# Shaping an antibody interface on the protease Prp

The antibody in this exercise covers a surface made mostly of two loops and the start of a helix on Prp, a ribosomal processing cysteine protease from Eubacteriaceae. The binder is an Fv, a pair of heavy-chain and light-chain variable domains.

Target sequence: MIQINVWEDEEQKIKKFLVKGHAGYGEEGWDIVCSAVSALTIATLNGLTEYVSIPLDIEIEDGYVYCAITTKMSKLQTIQSQAILQTMKLAFENIVDEYGEYVKMDKMKI

Starting binder: VH: QVQLQESGAEVMKPGASVKISCKATGYTFTDYYMEWMKQRPGGGLEYIGEIDPENGKTYYNEKFKGKATFTADTSSNTAYMQLSSLTSEDSAVYYCARDENFGDYWGQGTTLTVSS VL: DIELTQSPATLSVTPGDSVSLSCRASQSIDKVLHWYQQKSHEPPRLLIKYASTLMSGIPSRFSGSGSGTDFTLSINSVETEDFGMYFCGQATWDSVTFGGGTKLEIK

Numbering runs sequentially along each chain and follows no antibody convention. At the outset, the heavy chain meets the target's Lys72, Ser74, Lys75 and Glu11, while the light chain lies over Pro55, Thr70 to Lys72, and Gln77. Every structure and binding outcome here is a prediction from a modeled interface, not a measurement.

Each design is built on the best one so far, called the reference, and compared with it. Mutations carry forward only when a design becomes the new reference.

## The target's lysines and their surroundings

We begin with heavy-chain glutamate 50 to aspartate. Glu50 forms a salt bridge with the target's Lys72. Our model suggests that the mutation has little effect on recognition, so the reference stays. Asp50 keeps the bridge, and heavy-chain Tyr47 takes up packing against Lys72 as light-chain Ala91 gives it up. The flexible lysine can probably reach either acid.

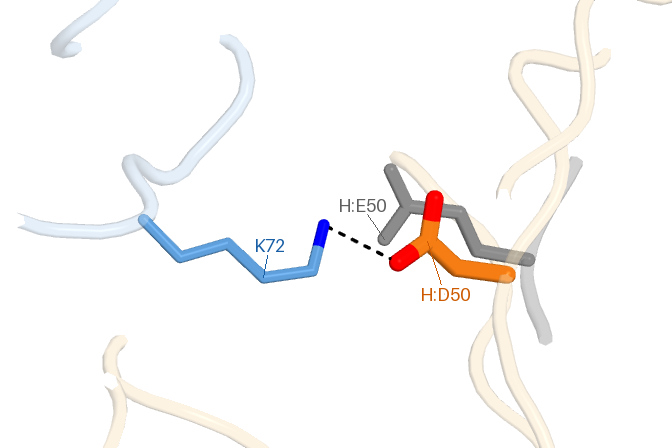
Heavy-chain glutamate 50 to aspartate beside target Lys72, with the old side chain in gray, the new one in orange and the target in blue. These views use one predicted model apiece and draw its polar contacts as dashes; the text counts only contacts that most of the models share.

The next design combines heavy-chain tyrosine 33 to glutamate with light-chain tyrosine 50 to arginine. Tyr33 packs against the target's Ser74 and Lys75, while Tyr50 rests on Pro55 and hydrogen-bonds to Gln77. The predicted change in binding is a large decrease. The model cannot place this antibody reliably, so there are no new contacts to read. Trading two packing rings for charges may be costly, but we cannot apportion the loss.

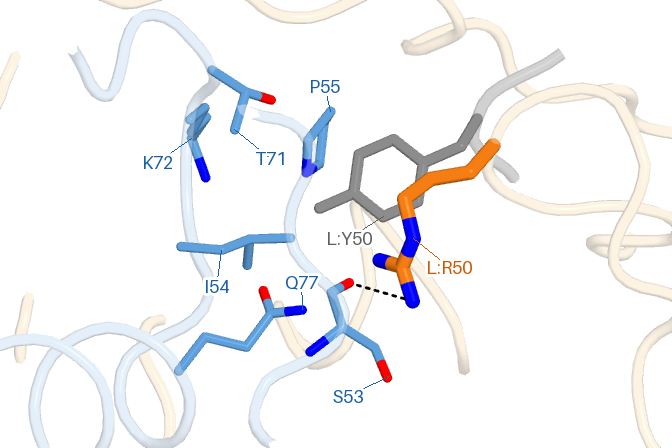
Light-chain tyrosine 50 to arginine, with target Pro55, Thr71 and Gln77.

Now take heavy-chain tyrosine 33 to aspartate together with heavy-chain glutamate 100 to tryptophan. Tyr33 lies against the target's Ser74 and Lys75, and Glu100 only grazes Ser74 and Leu76. When these mutations enter the reference, predicted binding weakens. Neither new residue holds a lasting contact, and heavy-chain Phe102 loses its packing on Lys72. A short acid probably cannot cover what the ring covers, although the tryptophan may share the blame.

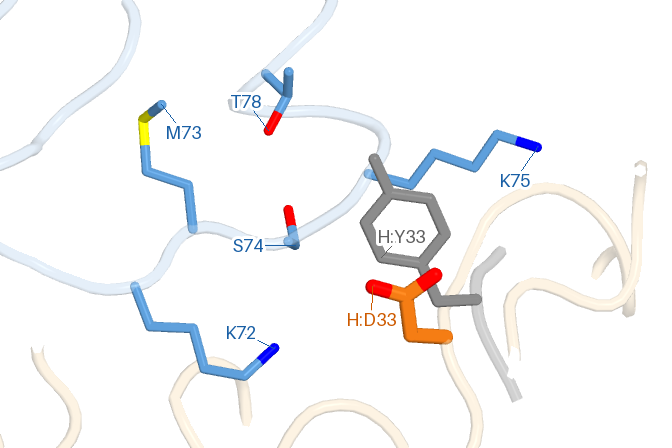
Heavy-chain tyrosine 33 to aspartate, with target Lys72, Ser74 and Lys75.

Consider heavy-chain aspartate 52 to tyrosine with light-chain threonine 92 to tryptophan. Asp52 both packs against the target's Lys75 and forms a salt bridge with it; Thr92 brushes Thr70, Thr71 and Lys72. If the binder takes on this pair, its engagement is expected to be severely impaired. No dependable pose emerges. Either large ring could crowd the interface, and a countercharge for Lys75 is also gone.

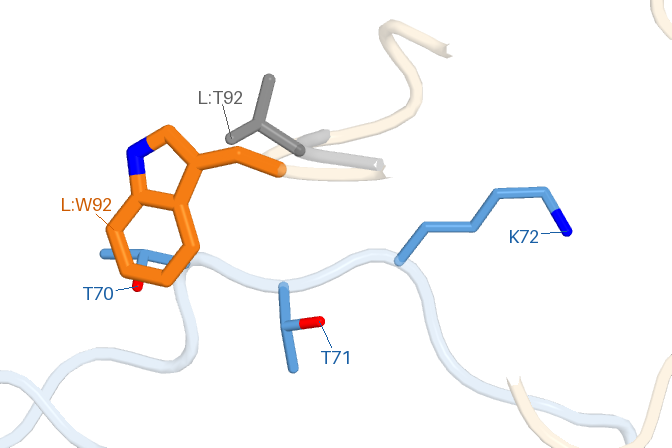
Light-chain threonine 92 to tryptophan, overlaid on the reference pose beside target Thr70, Thr71 and Lys72.

Another design pairs heavy-chain aspartate 52 to phenylalanine with light-chain tyrosine 50 to leucine. The original residues contact the target's Lys75 and its Pro55 and Gln77, respectively. The prediction for this pair is strongly unfavorable, and the binding geometry is again uncertain. An aromatic ring at heavy-chain 52 is common to this design and the preceding one, which makes it a suspect without isolating it.

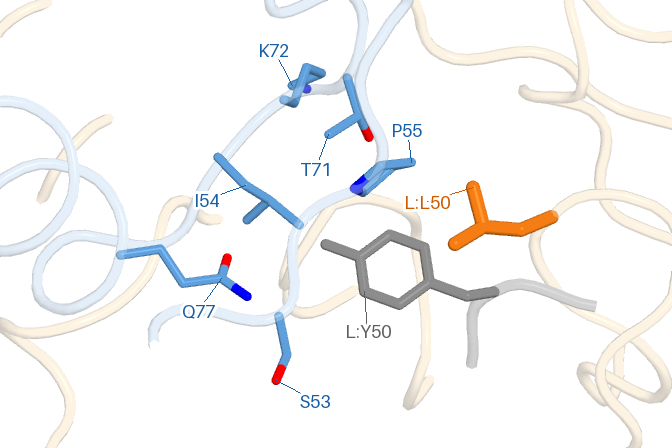
Light-chain tyrosine 50 to leucine, with target Pro55, Thr71 and Gln77.

Here light-chain tyrosine 50 to leucine accompanies heavy-chain lysine 57 to tyrosine. Besides Tyr50's contacts with Pro55 and Gln77, this involves the salt bridge from Lys57 to the target's Glu11. With both mutations, the modeled complex is about as stable as before, and the reference stands. Leu50 still packs on Pro55 but makes no bond to Gln77, and Tyr57 leans on Glu11. Heavy-chain Tyr47 and Glu54 add packing on Lys72 and Lys75, respectively. Since leucine is tolerated here, Phe52 becomes the likelier cause of the preceding loss.

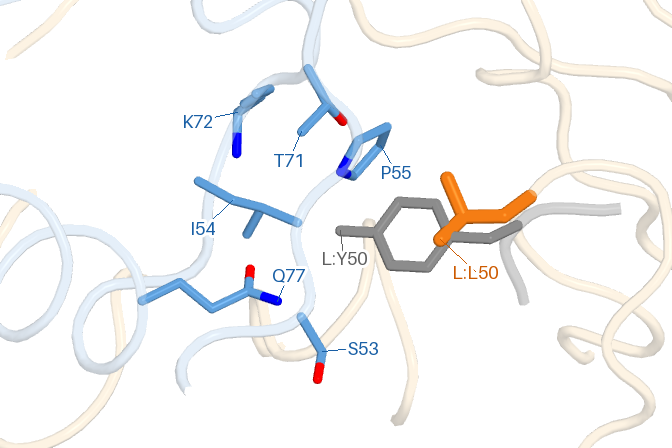
Light-chain tyrosine 50 to leucine, shown with target Pro55, Thr71 and Gln77.

We turn to heavy-chain aspartate 99 to tryptophan. Asp99 forms a salt bridge with the target's Lys72 and packs on Ser74. The model suggests essentially unchanged recognition, and the mutation is not kept. Trp99 packs on Lys72, while heavy-chain Glu35 loses its bridge to that lysine and Phe102 loses its packing. A broad ring against the lysine's hydrocarbon stem may roughly offset those losses.

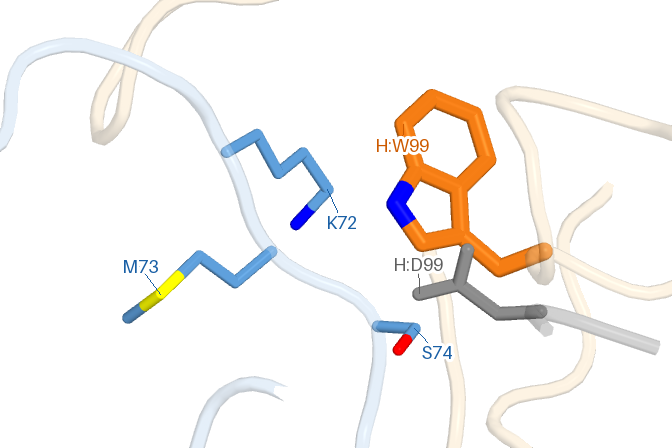
Heavy-chain aspartate 99 to tryptophan, with target Lys72, Met73 and Ser74.

Next come heavy-chain aspartate 52 to serine and light-chain threonine 92 to arginine. Asp52 pairs with the target's Lys75, and Thr92 sits lightly against Thr70 to Lys72. The computed change in binding is negligible, so the reference remains. Ser52 hardly reaches Lys75, but Arg92 forms a salt bridge with Asp57, a hydrogen bond to Thr70 and a backbone hydrogen bond to Thr71. The light chain also loses Val32's packing on Thr71, Tyr50's packing on Pro55 and Trp93's backbone bond with Thr70. Gains and losses may cancel, and a small residue at heavy-chain 52 appears acceptable, at least in this company.

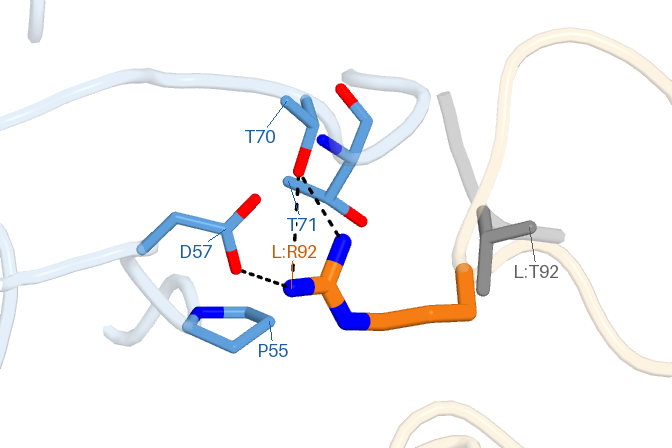
Light-chain threonine 92 to arginine, with the old binder overlaid on the new pose near target Pro55, Asp57, Thr70 and Thr71.

## The rim of the interface

Heavy-chain threonine 30 to glutamate alters a residue that makes a backbone hydrogen bond to the target's Lys75. Introducing it leaves predicted binding much the same, and it is set aside. Glu30 makes the same bond. Because that bond uses the main chain, the side chain probably matters little.

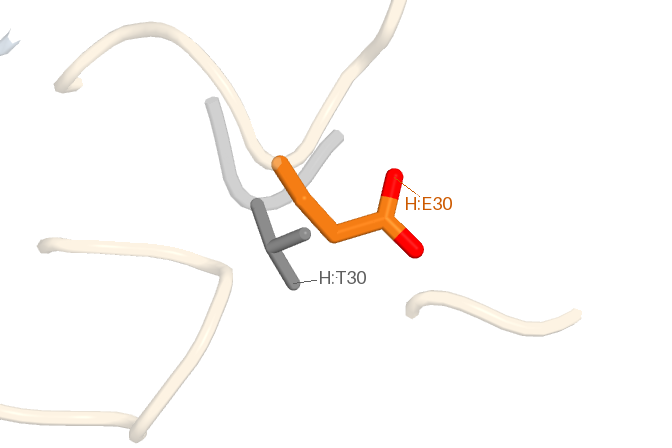
Heavy-chain threonine 30 to glutamate, with no target residue near enough to draw.

Heavy-chain lysine 57 to phenylalanine revisits the salt bridge with the target's Glu11. If the binder takes it on, the model expects engagement to be preserved with no clear gain, so Lys57 stays. Phe57 packs against Glu11, as tyrosine does. The bridge may be worth little, as is common for charge pairs exposed to water.

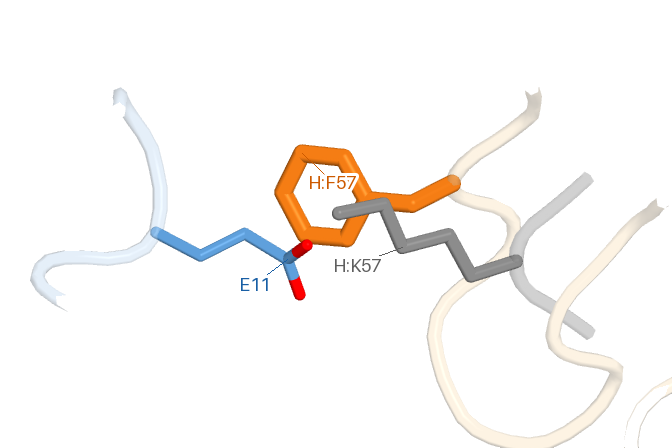
Heavy-chain lysine 57 to phenylalanine beside target Glu11.

Light-chain aspartate 30 to asparagine changes a residue that only skims the target's Pro55. The prediction is favorable, and this design becomes the reference. Asn30 hydrogen-bonds to Asp57 and to the backbone of Leu56. The likely explanation is that the original carboxylate is repelled by the target's Asp57, whereas an amide of nearly the same size is neutral and can donate hydrogen bonds.

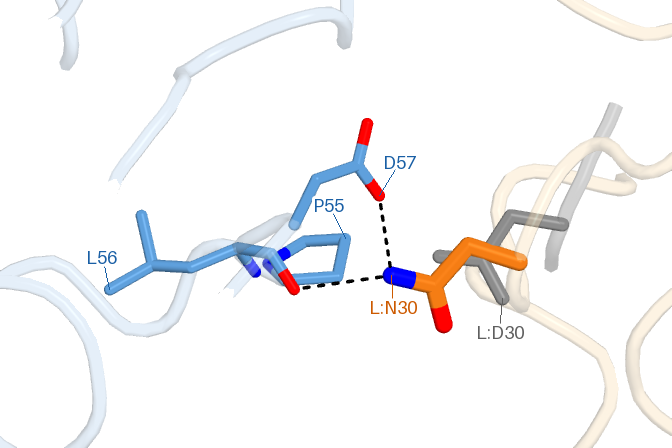
Light-chain aspartate 30 to asparagine, with target Pro55, Leu56 and Asp57.

## Around the start of the target helix

With Asn30 in the light chain, we try heavy-chain tyrosine 33 to histidine and heavy-chain aspartate 52 to proline. Both original residues pack on the target's Lys75; Tyr33 also covers Ser74, and Asp52 supplies a salt bridge. Assuming both mutations, the complex is predicted to be far less stable. The model finds no trustworthy arrangement. Two partners of Lys75 change at once, and proline may also distort the binder's loop.

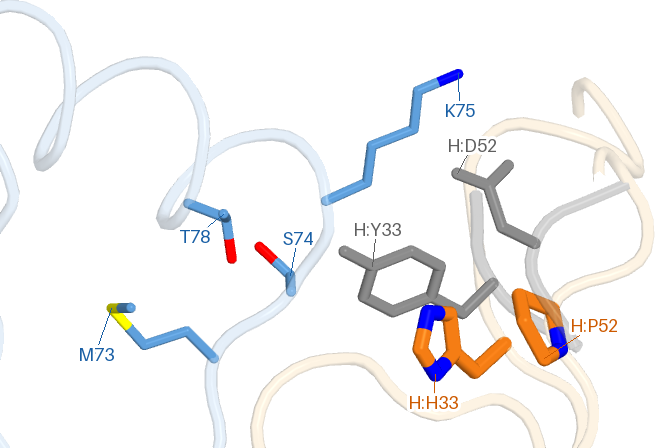
Heavy-chain tyrosine 33 to histidine and aspartate 52 to proline, with target Ser74, Lys75 and Thr78.

Now heavy-chain tyrosine 33 to aspartate joins heavy-chain phenylalanine 102 to glycine. Tyr33 packs on the target's Ser74 and Lys75, and Phe102 on Lys72. Our model suggests that the pair hinders recognition. Asp33 makes only a glancing contact with Lys75, and Gly102 has no stable contact. Both designs containing Asp33 lose ground, which suggests that a nearby negative charge cannot replace the ring's packing, though neither tests it alone.

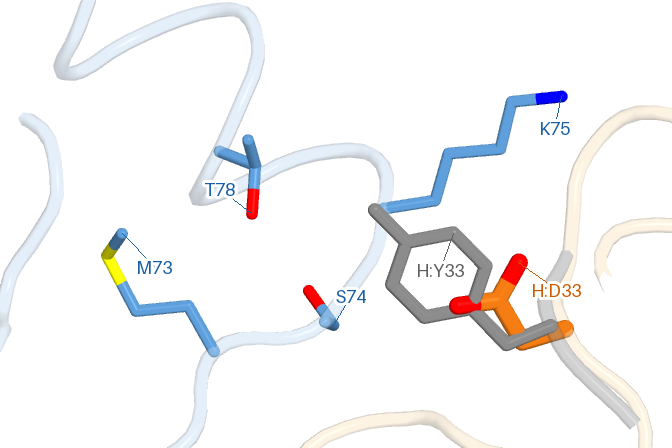
Heavy-chain tyrosine 33 to aspartate, with target Met73, Ser74, Lys75 and Thr78.

Light-chain serine 52 to threonine concerns a residue with no persistent target contact. The predicted change in binding is essentially nil, and the reference is retained. Thr52 also stays clear of the target, so its extra methyl group presumably has nothing to pack against.

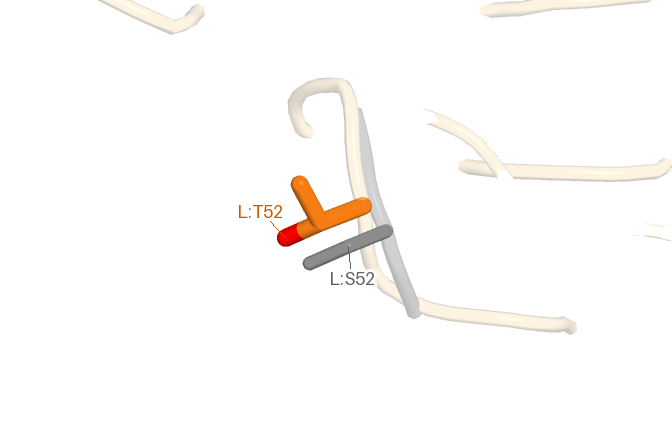
Light-chain serine 52 to threonine, with no target residue close enough to show.

Heavy-chain aspartate 52 to tyrosine now appears by itself, replacing a residue that packs and pairs with the target's Lys75. When it is introduced, predicted binding is greatly weakened, and no reliable pose is found. This time a single mutation accounts for the loss. Since serine is tolerated alongside light-chain Arg92, bulk seems a better explanation than lost charge alone.

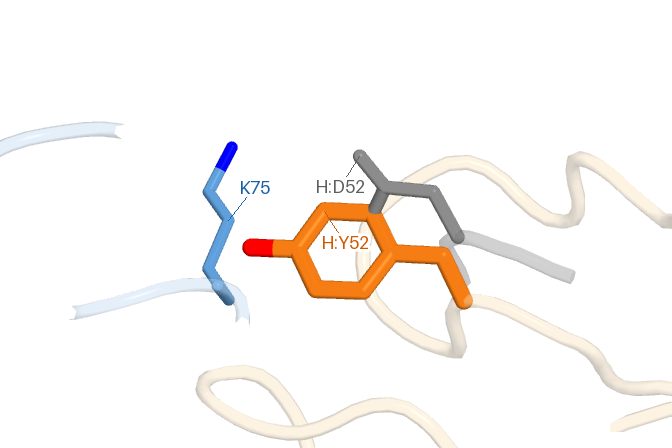
Heavy-chain aspartate 52 to tyrosine beside target Lys75.

## The surface around target Thr71 and Pro55

We next combine light-chain valine 32 to asparagine with light-chain tryptophan 93 to aspartate. Val32 packs on the target's Thr71. In the current reference, Trp93 packs on Thr70, shares a backbone-to-backbone hydrogen bond with it, and bonds to the backbone of Ile69. If the binder takes on both mutations, the model expects enhanced engagement, and this becomes the reference. Asn32 keeps the packing on Thr71 and adds a hydrogen bond. Asp93 retains both Thr70 contacts but not the Ile69 bond. Giving a threonine a polar partner is a plausible source of the gain, but the two mutations are not tested separately.

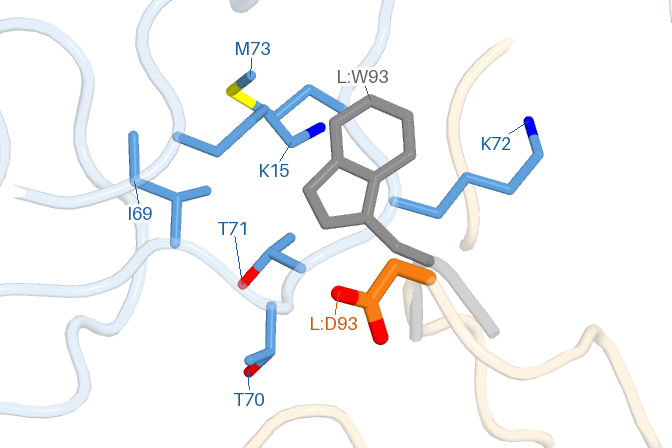
Light-chain tryptophan 93 to aspartate, with target Ile69, Thr70, Thr71 and Lys72.

Take heavy-chain phenylalanine 102 to glycine together with light-chain tyrosine 50 to phenylalanine. In this reference Phe102 no longer has a steady target contact, while Tyr50 packs on the target's Pro55 and Thr71 and hydrogen-bonds to Gln77. The prediction is favorable, and both mutations are carried forward. Phe50 keeps the packing, and Gly102 stays out of contact. Heavy-chain Asn101 now supplies a hydrogen bond to Gln77, while heavy-chain Asp99 loses its packing on Ser74. Glycine may let the loop adjust as removal of the tyrosine hydroxyl frees Gln77, but neither mutation can claim the credit alone.

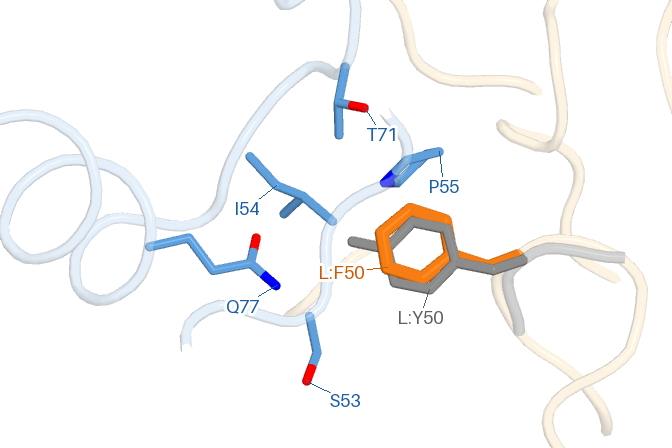
Light-chain tyrosine 50 to phenylalanine, with target Pro55, Thr71 and Gln77.

## What this surface asks of a binder

The best design overall carries light-chain Asn30, Asn32, Phe50 and Asp93, plus heavy-chain Gly102. Its predicted binding is far better than that of the starting antibody, and its interface is modeled with confidence.

Final binder: VH: QVQLQESGAEVMKPGASVKISCKATGYTFTDYYMEWMKQRPGGGLEYIGEIDPENGKTYYNEKFKGKATFTADTSSNTAYMQLSSLTSEDSAVYYCARDENGGDYWGQGTTLTVSS VL: DIELTQSPATLSVTPGDSVSLSCRASQSINKNLHWYQQKSHEPPRLLIKFASTLMSGIPSRFSGSGSGTDFTLSINSVETEDFGMYFCGQATDDSVTFGGGTKLEIK

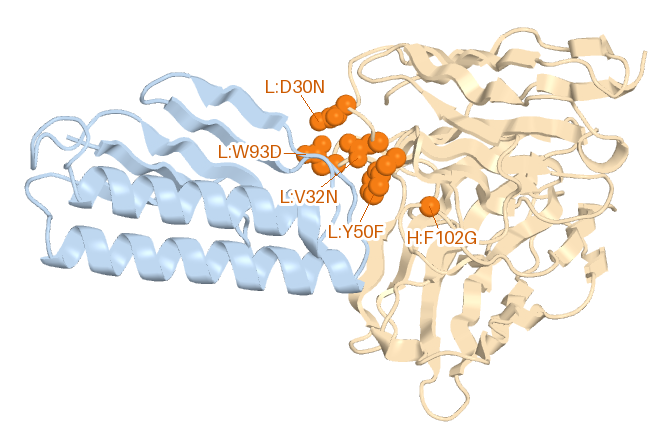
The whole final complex, with the target in pale blue, the binder in pale orange and side chains that differ from the start as orange spheres.

The predictions favor a heavy chain that surrounds the target's two lysines. Glu35, Glu50 and Asp99 pair with Lys72, although an aspartate at 50 or a tryptophan at 99 is tolerated. Lys75 is held by Asp52, Glu54, the backbone of Thr30 and the ring of Tyr33. Keep that tyrosine, since every design replacing it fares worse, albeit always with a second mutation. Keep position 52 small, preferably aspartate. Heavy-chain positions 30 and 57 are more permissive.

On the light chain, the predictions favor neutral hydrogen-bonding side chains: Asn30 facing the target's Leu56 and Asp57 and, with less direct evidence, Asn32 facing Thr71. Position 50 suits a hydrophobic side chain on Pro55, with phenylalanine in the best design, where heavy-chain Asn101 serves Gln77. Light-chain positions 91 and 93 hold Lys72 and Thr70 through backbone bonds and packing, and Val96 also packs on Lys72.

The things to avoid are an aromatic ring or probably a proline at heavy-chain 52, an acid in place of heavy-chain Tyr33, and a negative charge at light-chain 30, next to the target's Asp57.